Editing a helical minibinder against YtrA

This site on YtrA, a bacterial HTH-type transcriptional repressor, presents several kinds of chemistry side by side: aromatic rings on strands, loops rich in glycine and proline, and helices bearing both acidic and basic groups. A binder has to cover the nonpolar surface without leaving polar groups buried and unpaired. The starting design, 82 residues long, meets the site mainly with helix 1, with some help from helix 3. All structures and binding effects described here are computed predictions rather than measurements.

Target sequence: MHLTLDHHSGVPISQQITGQIKYLVVSGGLAPGERIPSVRALAARLRLNPTTVARVYRQLEAEGVIFTHPGRGAFVAGRPPGLTQAEQRRRLEGDIRRLLVEAGRLGVSFPDLQRWIEEEIGQIEQLRDAR

Starting binder: DSEEERKWIRLAARYQQLLNMFRAQAKLYPKDPEKVRAAYEKVKRALRELYRKNREVEGGEEAFEDAMRKLERLYEEAKRRQ

The two are predicted to dock like this:
Amino acid sequence: MHLTLDHHSGVPISQQITGQIKYLVVSGGLAPGERIPSVRALAARLRLNPTTVARVYRQLEAEGVIFTHPGRGAFVAGRPPGLTQAEQRRRLEGDIRRLLVEAGRLGVSFPDLQRWIEEEIGQIEQLRDAR
Amino acid sequence: DSEEERKWIRLAARYQQLLNMFRAQAKLYPKDPEKVRAAYEKVKRALRELYRKNREVEGGEEAFEDAMRKLERLYEEAKRRQ
Repeated sequence: MHLTLDHHSGVPISQQITGQIKYLVVSGGLAPGERIPSVRALAARLRLNPTTVARVYRQLEAEGVIFTHPGRGAFVAGRPPGLTQAEQRRRLEGDIRRLLVEAGRLGVSFPDLQRWIEEEIGQIEQLRDAR
Repeated sequence: DSEEERKWIRLAARYQQLLNMFRAQAKLYPKDPEKVRAAYEKVKRALRELYRKNREVEGGEEAFEDAMRKLERLYEEAKRRQ
């Protein structure tokens, strides 16, 4: 697992770690059941306070992205099974609306937004295919 | 990792997928106690069935008990939000 932190971006380090782990899971860089580094090991690699990494792992586990087990370590969780397409759409429609509103507030045209979404999807598919 | 450890990891991951089904349902229906309870009962039954079919996995009872404790915690949290 390789993470790249930008200490100058204005984005909190914990949010960067959370987002990159989620992106690795979605893009196939981390597979379900894959062991991930311990809190101490990841903190040492990133030169961070272990309490920061511990908080990130607790948040990821609360969201179901990872799971931990005493004496065994931390692992990537699988996606939830059993959602219908209607349930999947309901789960995501709020996020889609928020994205469209943000684009509108910034003056981004919807065709441009659509193109940017296609580019991001293409990048994820390329990463999955390289596996 | 040993073959036994890999078997344990795969089983524990399947338990977590079931917990994630409950998380998703609770988030979809935060003000519908009957749907949340139905999801809880369904996941509880699925966890028990998965354990019964995988009794040979070393350390599998610990993984199952942990999954059940997590499910109960998640259900209590979902009830408090209602």

Each mutant is made from the best design so far, called the parent, and compared with it. Edits always refer to binder residues.

1. Q16F/L28F puts two aromatic rings on helix 1, where Q16 rests on target F67 and L28 lies against target E87, R90 and R91. Predicted affinity decreases, and the parent stays. F16 reaches target E61, G64, I66, F67 and A77, but F28 loses R91, and binder Q17 and A24 lose target G78 and P80, respectively. The rings may push the helix off that loop, though their effects cannot be separated.

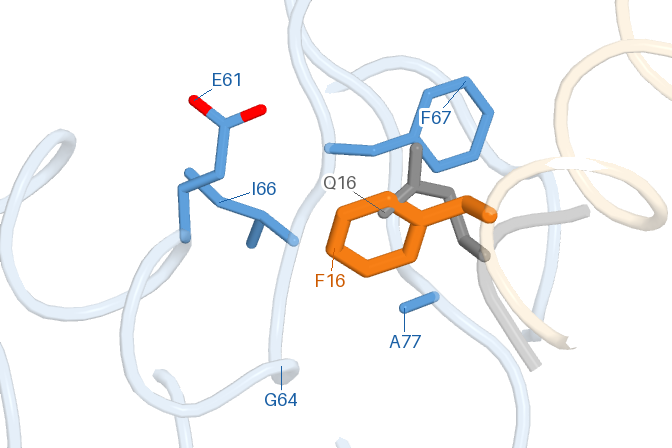
Q16F near target E61, G64, I66, F67 and A77, with the old side chain gray, the new one orange and target residues blue. The close-ups each come from a single predicted structure, whose polar contacts are dashed; the text follows the consensus of the predictions, so the two can differ.

2. W8D replaces a helix 1 tryptophan that touches target H69, R72 and F75. The mutant is predicted to bind more weakly. D8 hydrogen-bonds to H69 and forms a salt bridge with R72 but misses F75, while binder E5 switches from target R35 to R72 and binder A12 leaves target F67. The new polar pairs apparently cannot replace the broad indole surface.

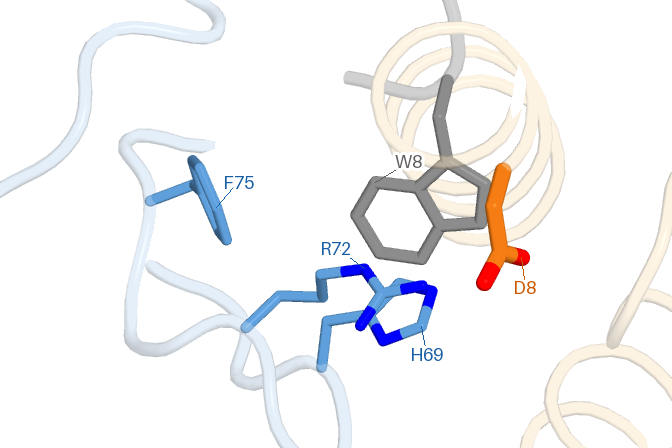
W8D beside target H69, R72 and F75.

3. A12I/L28F enlarges two helix 1 residues: A12, on target F67, and L28, against target E87, R90 and R91. Predicted affinity decreases sharply. No reliable bound arrangement emerges, so there are no new contacts to interpret. A branched side chain might crowd F67, but neither edit is isolated.

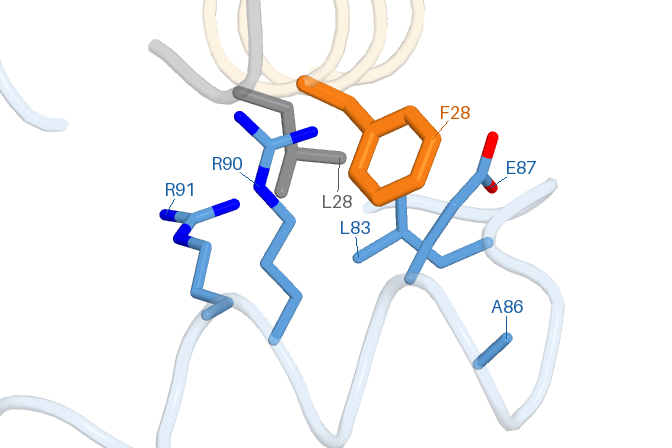
L28F with target L83, A86, E87, R90 and R91.

4. M21D/R23E introduces two acids into helix 1. M21 touches target P81, while R23 hydrogen-bonds to the backbone of target E61 and A62 and leans on G64. This mutant is expected to be a weaker binder. D21 finds the backbone of target G82, but E23 has no stable partner, plausibly because a carboxylate cannot donate hydrogen bonds to carbonyls. Lost methionine packing may also contribute.

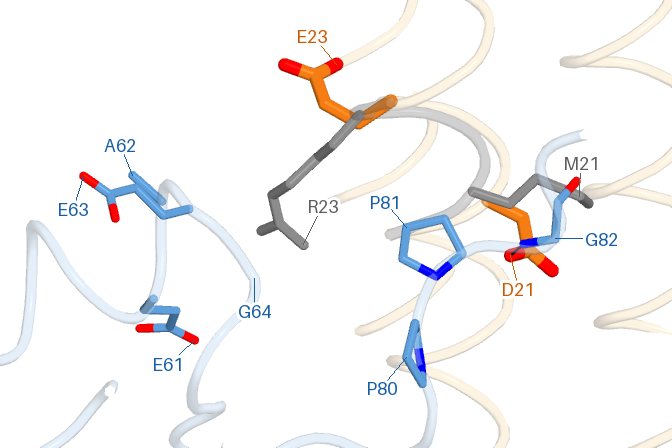
M21D/R23E with target E61 to G64 and P80 to G82.

5. R23K keeps the positive charge on the residue that engages target E61, A62 and G64. Predicted affinity decreases. K23 preserves the backbone hydrogen bonds but no longer lies against G64; binder N20 also loses its bond to target G78, and binder A24 its contact with target P80. Arginine's flat, extended end probably helps seat the helix in a way that charge alone does not.

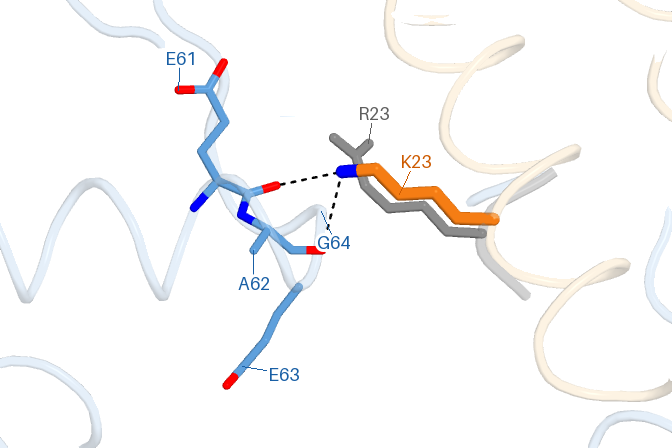
R23K next to target E61, A62, E63 and G64.

6. E5Q/N20Y alters two polar residues on helix 1. E5 forms a salt bridge with target R35, and N20 hydrogen-bonds to the backbone of target G64 and G78. Weaker binding is predicted. Q5 only grazes R35, and Y20 lies against target E63, G64, P80 and P81 without those hydrogen bonds. Either loss of polar pairing could be responsible.

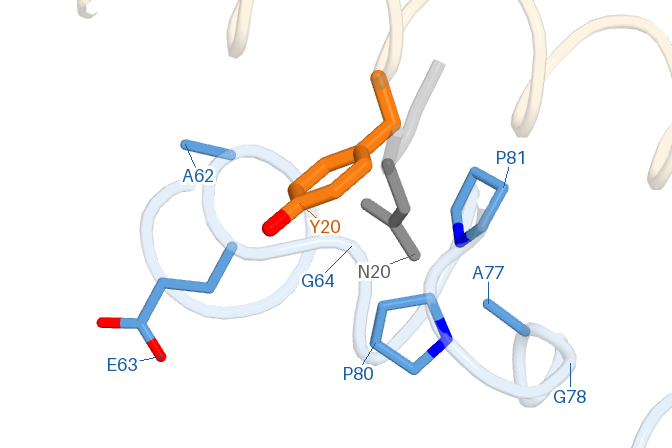
N20Y among target E63, G64, G78, P80 and P81.

7. A13L lengthens a helix 1 side chain that touches target F67. The mutant is predicted to bind more tightly and becomes the parent. L13 reaches target P32, G33 and A77, probably covering nonpolar loop surface that a methyl group is too short to bury.

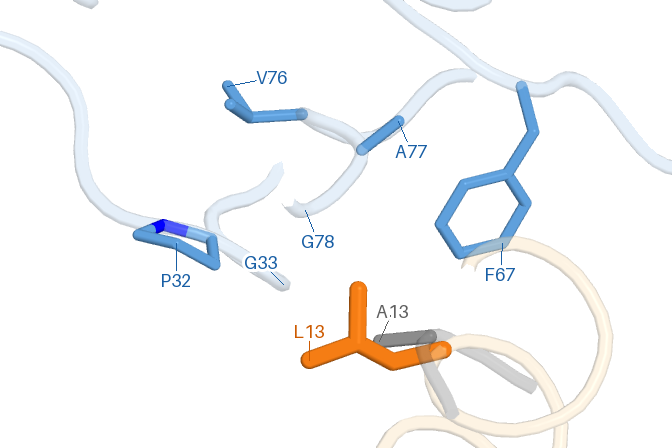
A13L with target P32, G33, F67 and A77.

8. A12W places an indole at the neighboring position, where alanine sits on target F67. Predicted affinity decreases. W12 spreads over target F67, T68, H69 and F75, and some contacts appear elsewhere, but binder E5, W8 and I9 lose target R35, F75 and G33, respectively. The ring seems to find room at the expense of the start of the helix.

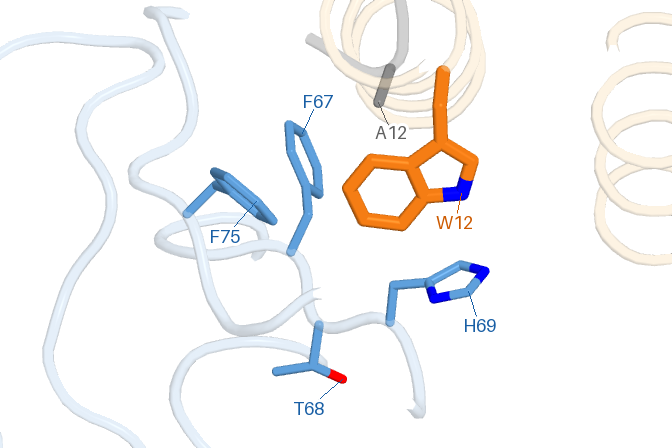
A12W beside target F67, T68, H69 and F75.

9. R23H exchanges the arginine contacting target E61, A62 and G64 for an imidazole. A weaker binder is expected. H23 merely brushes A62 and is probably too short to bond with the backbone there.

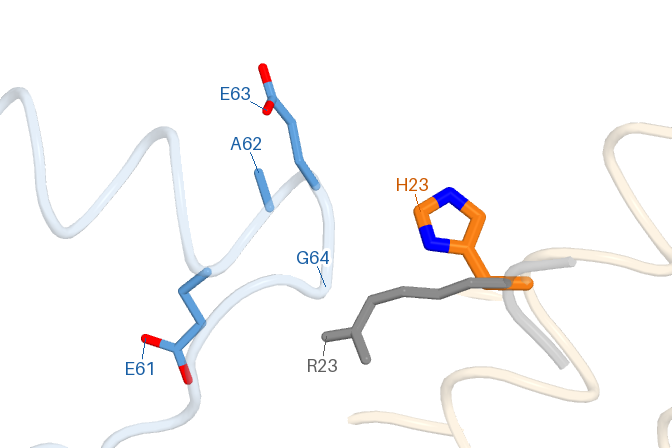
R23H near target E61, A62, E63 and G64.

10. W8F/L13A shrinks the ring lying on target H69, R72 and F75 and reverts the leucine on target P32, G33 and A77. The mutant is predicted to bind much more weakly. F8 keeps H69 and R72 but loses F75, and A13 touches only target F67. Undoing A13L likely explains part of the drop; the smaller ring may add to it.

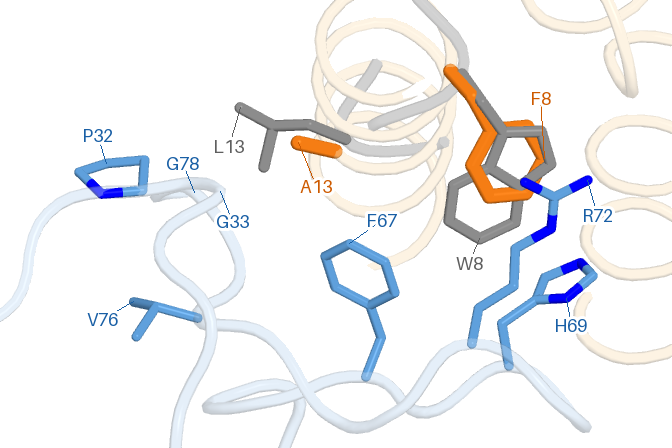
W8F/L13A with target P32, G33, F67, H69 and R72.

11. D1E/Q25K changes the N-terminal residue, which has no stable contact in this parent, and a helix 1 glutamine hydrogen-bonded to target E87. Predicted affinity increases, and both edits are carried forward. K25 forms a salt bridge with E87 and lies along target L83, while binder Q16 gains a bond to the backbone of target G78. E1 remains unengaged, so lysine's charge and aliphatic stem offer a plausible explanation, although neither edit is tested alone.

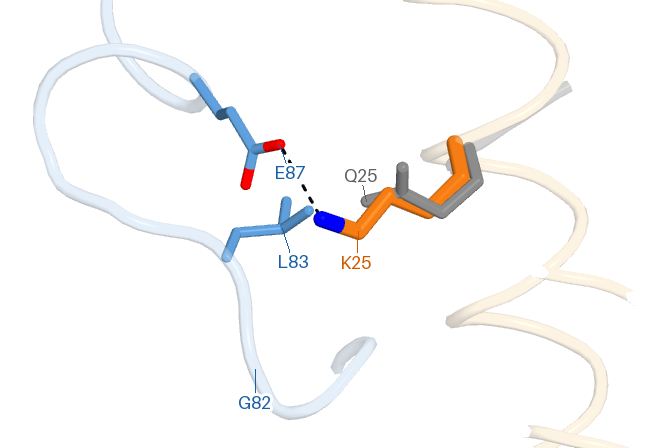
Q25K beside target G82, L83 and E87.

12. K27R swaps basic residues on helix 1, where the lysine touches target R91 despite their like charges. Predicted affinity is essentially unchanged, and the parent stays. R27 loses that packing but remains near R91, so any repulsion presumably persists.

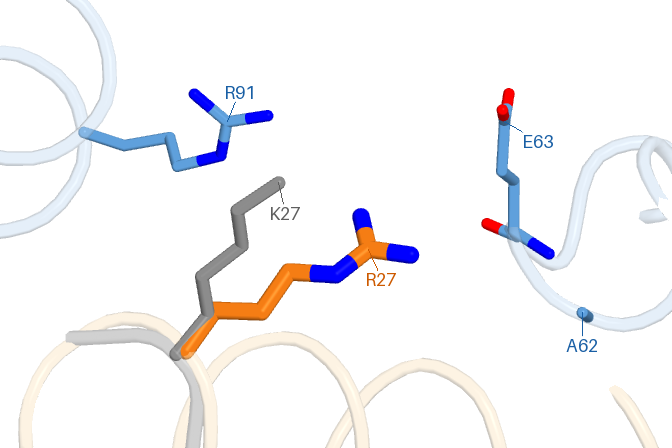
K27R with target A62, E63 and R91.

13. Q16H replaces a glutamine that now hydrogen-bonds to the backbone of target G64 and G78 and touches F67 and A77. The mutant is expected to be a stronger binder and takes over as parent. H16 retains only the F67 contact, so the contacts do not explain the gain.

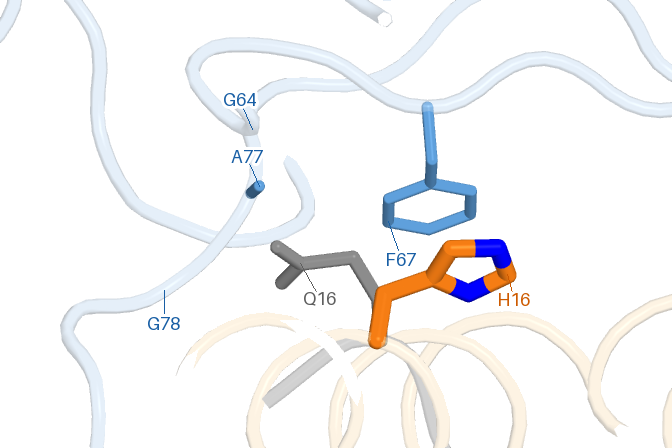
Q16H among target G64, F67, A77 and G78.

14. A12F/L13M edits adjacent residues: A12 rests on target F67, and L13 now covers target P32, G33, F67 and A77. A large decrease in predicted affinity follows. F12 extends to target T68 and H69, while M13 loses A77. Crowding at position 12 would agree with A12W, though the methionine may share responsibility.

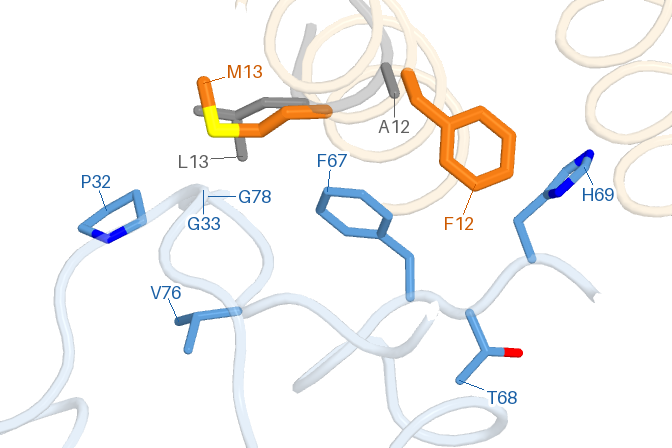
A12F/L13M with target P32, G33, F67, T68 and H69.

15. A12Q/E62S changes the alanine on target F67 and a helix 3 glutamate at the fringe of target H69. The pair is predicted to bind more weakly. Q12 and S62 keep similar contacts, but binder D66 loses target H69 and binder K70 loses its bond to the backbone of target T68. Either edit might shift helix 3.

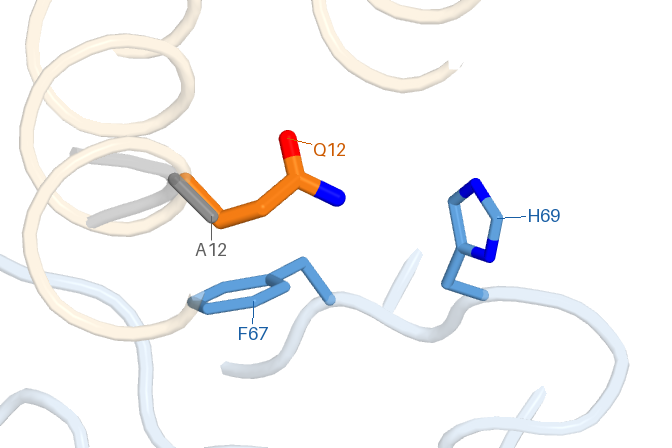
A12Q near target F67 and H69.

16. D66Y puts an aromatic ring on helix 3, where the aspartate touches target H69. Predicted affinity stays about level, so the edit is not kept. Y66 contacts target H69 and P70, while binder K70 loses its bond to target T68. The gain and loss may cancel.

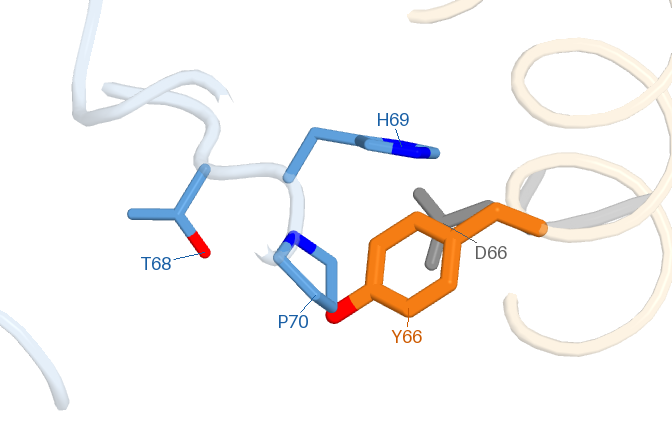
D66Y beside target T68, H69 and P70.

17. A24P replaces a helix 1 alanine tucked against target P80 and L83. Predicted affinity decreases. P24 keeps only L83, and binder K25 and K27 lose their packing against target L83 and R91, respectively. Proline lacks the backbone NH used in helical hydrogen bonding and likely distorts this turn.

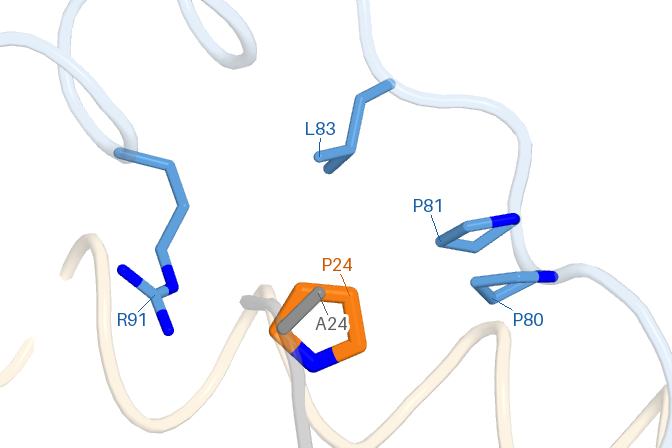
A24P with target P80, P81, L83 and R91.

18. L18M changes a helix 1 leucine that scarcely reaches target P81. The mutant is predicted to bind about as tightly as the parent, which is retained. M18 is just as peripheral, probably explaining the lack of effect.

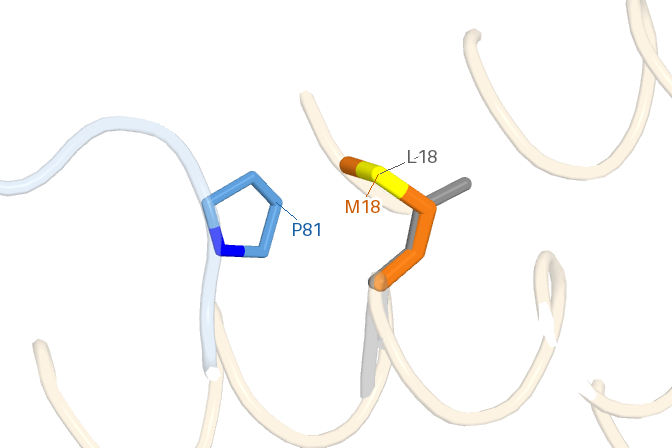
L18M near target P81.

19. H16A trims the histidine on target F67 to a methyl group. No appreciable change in affinity is predicted, and H16 stays. A16 still touches F67, suggesting that the earlier gain at this position owes more to removing glutamine than to adding an imidazole.

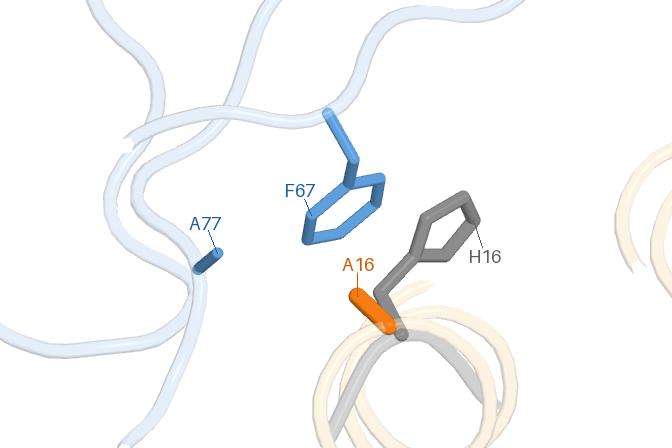
H16A beside target F67 and A77.

The best design is mutant 13, which carries D1E/A13L/Q16H/Q25K. It is predicted to bind far more tightly than the starting design, and its interface is modelled with confidence.

Final binder: ESEEERKWIRLALRYHQLLNMFRAKAKLYPKDPEKVRAAYEKVKRALRELYRKNREVEGGEEAFEDAMRKLERLYEEAKRRQ

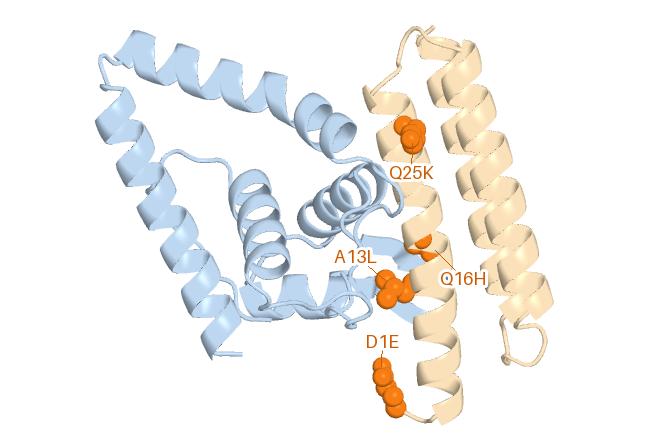
The final complex, with the target pale blue, the binder pale orange and side chains that differ from the start as orange spheres.

Against this target, the predictions favor an unbroken helix 1 with side chains sized to the surface beneath them. On the binder, that means a broad aromatic at position 8 for target H69, R72 and F75, alanine at 12 against target F67, and leucine at 13 to reach target P32, G33 and A77. Binder position 16 does about equally well with histidine or alanine.

Farther along, the favored polar groups are binder N20, bridging the backbone of target G64 and G78, and binder R23, bonding to that of target E61 and A62; neither lysine nor histidine matches this arginine. Binder K25, introduced together with D1E, pairs with target E87. The binder's E5, I9, M21, A24, L28 and Y29 extend the interface, supported by K70 on helix 3, while positions 18, 27 and 66 tolerate the substitutions tried.

The predictions disfavor bulk at binder position 12, proline at 24, and mutants that give up the tryptophan's reach or the backbone bonds at 20 and 23. Phenylalanine at 28 is suspect, though never isolated. A side chain that touches more of the target is not necessarily favored, especially when its neighbors lose their contacts.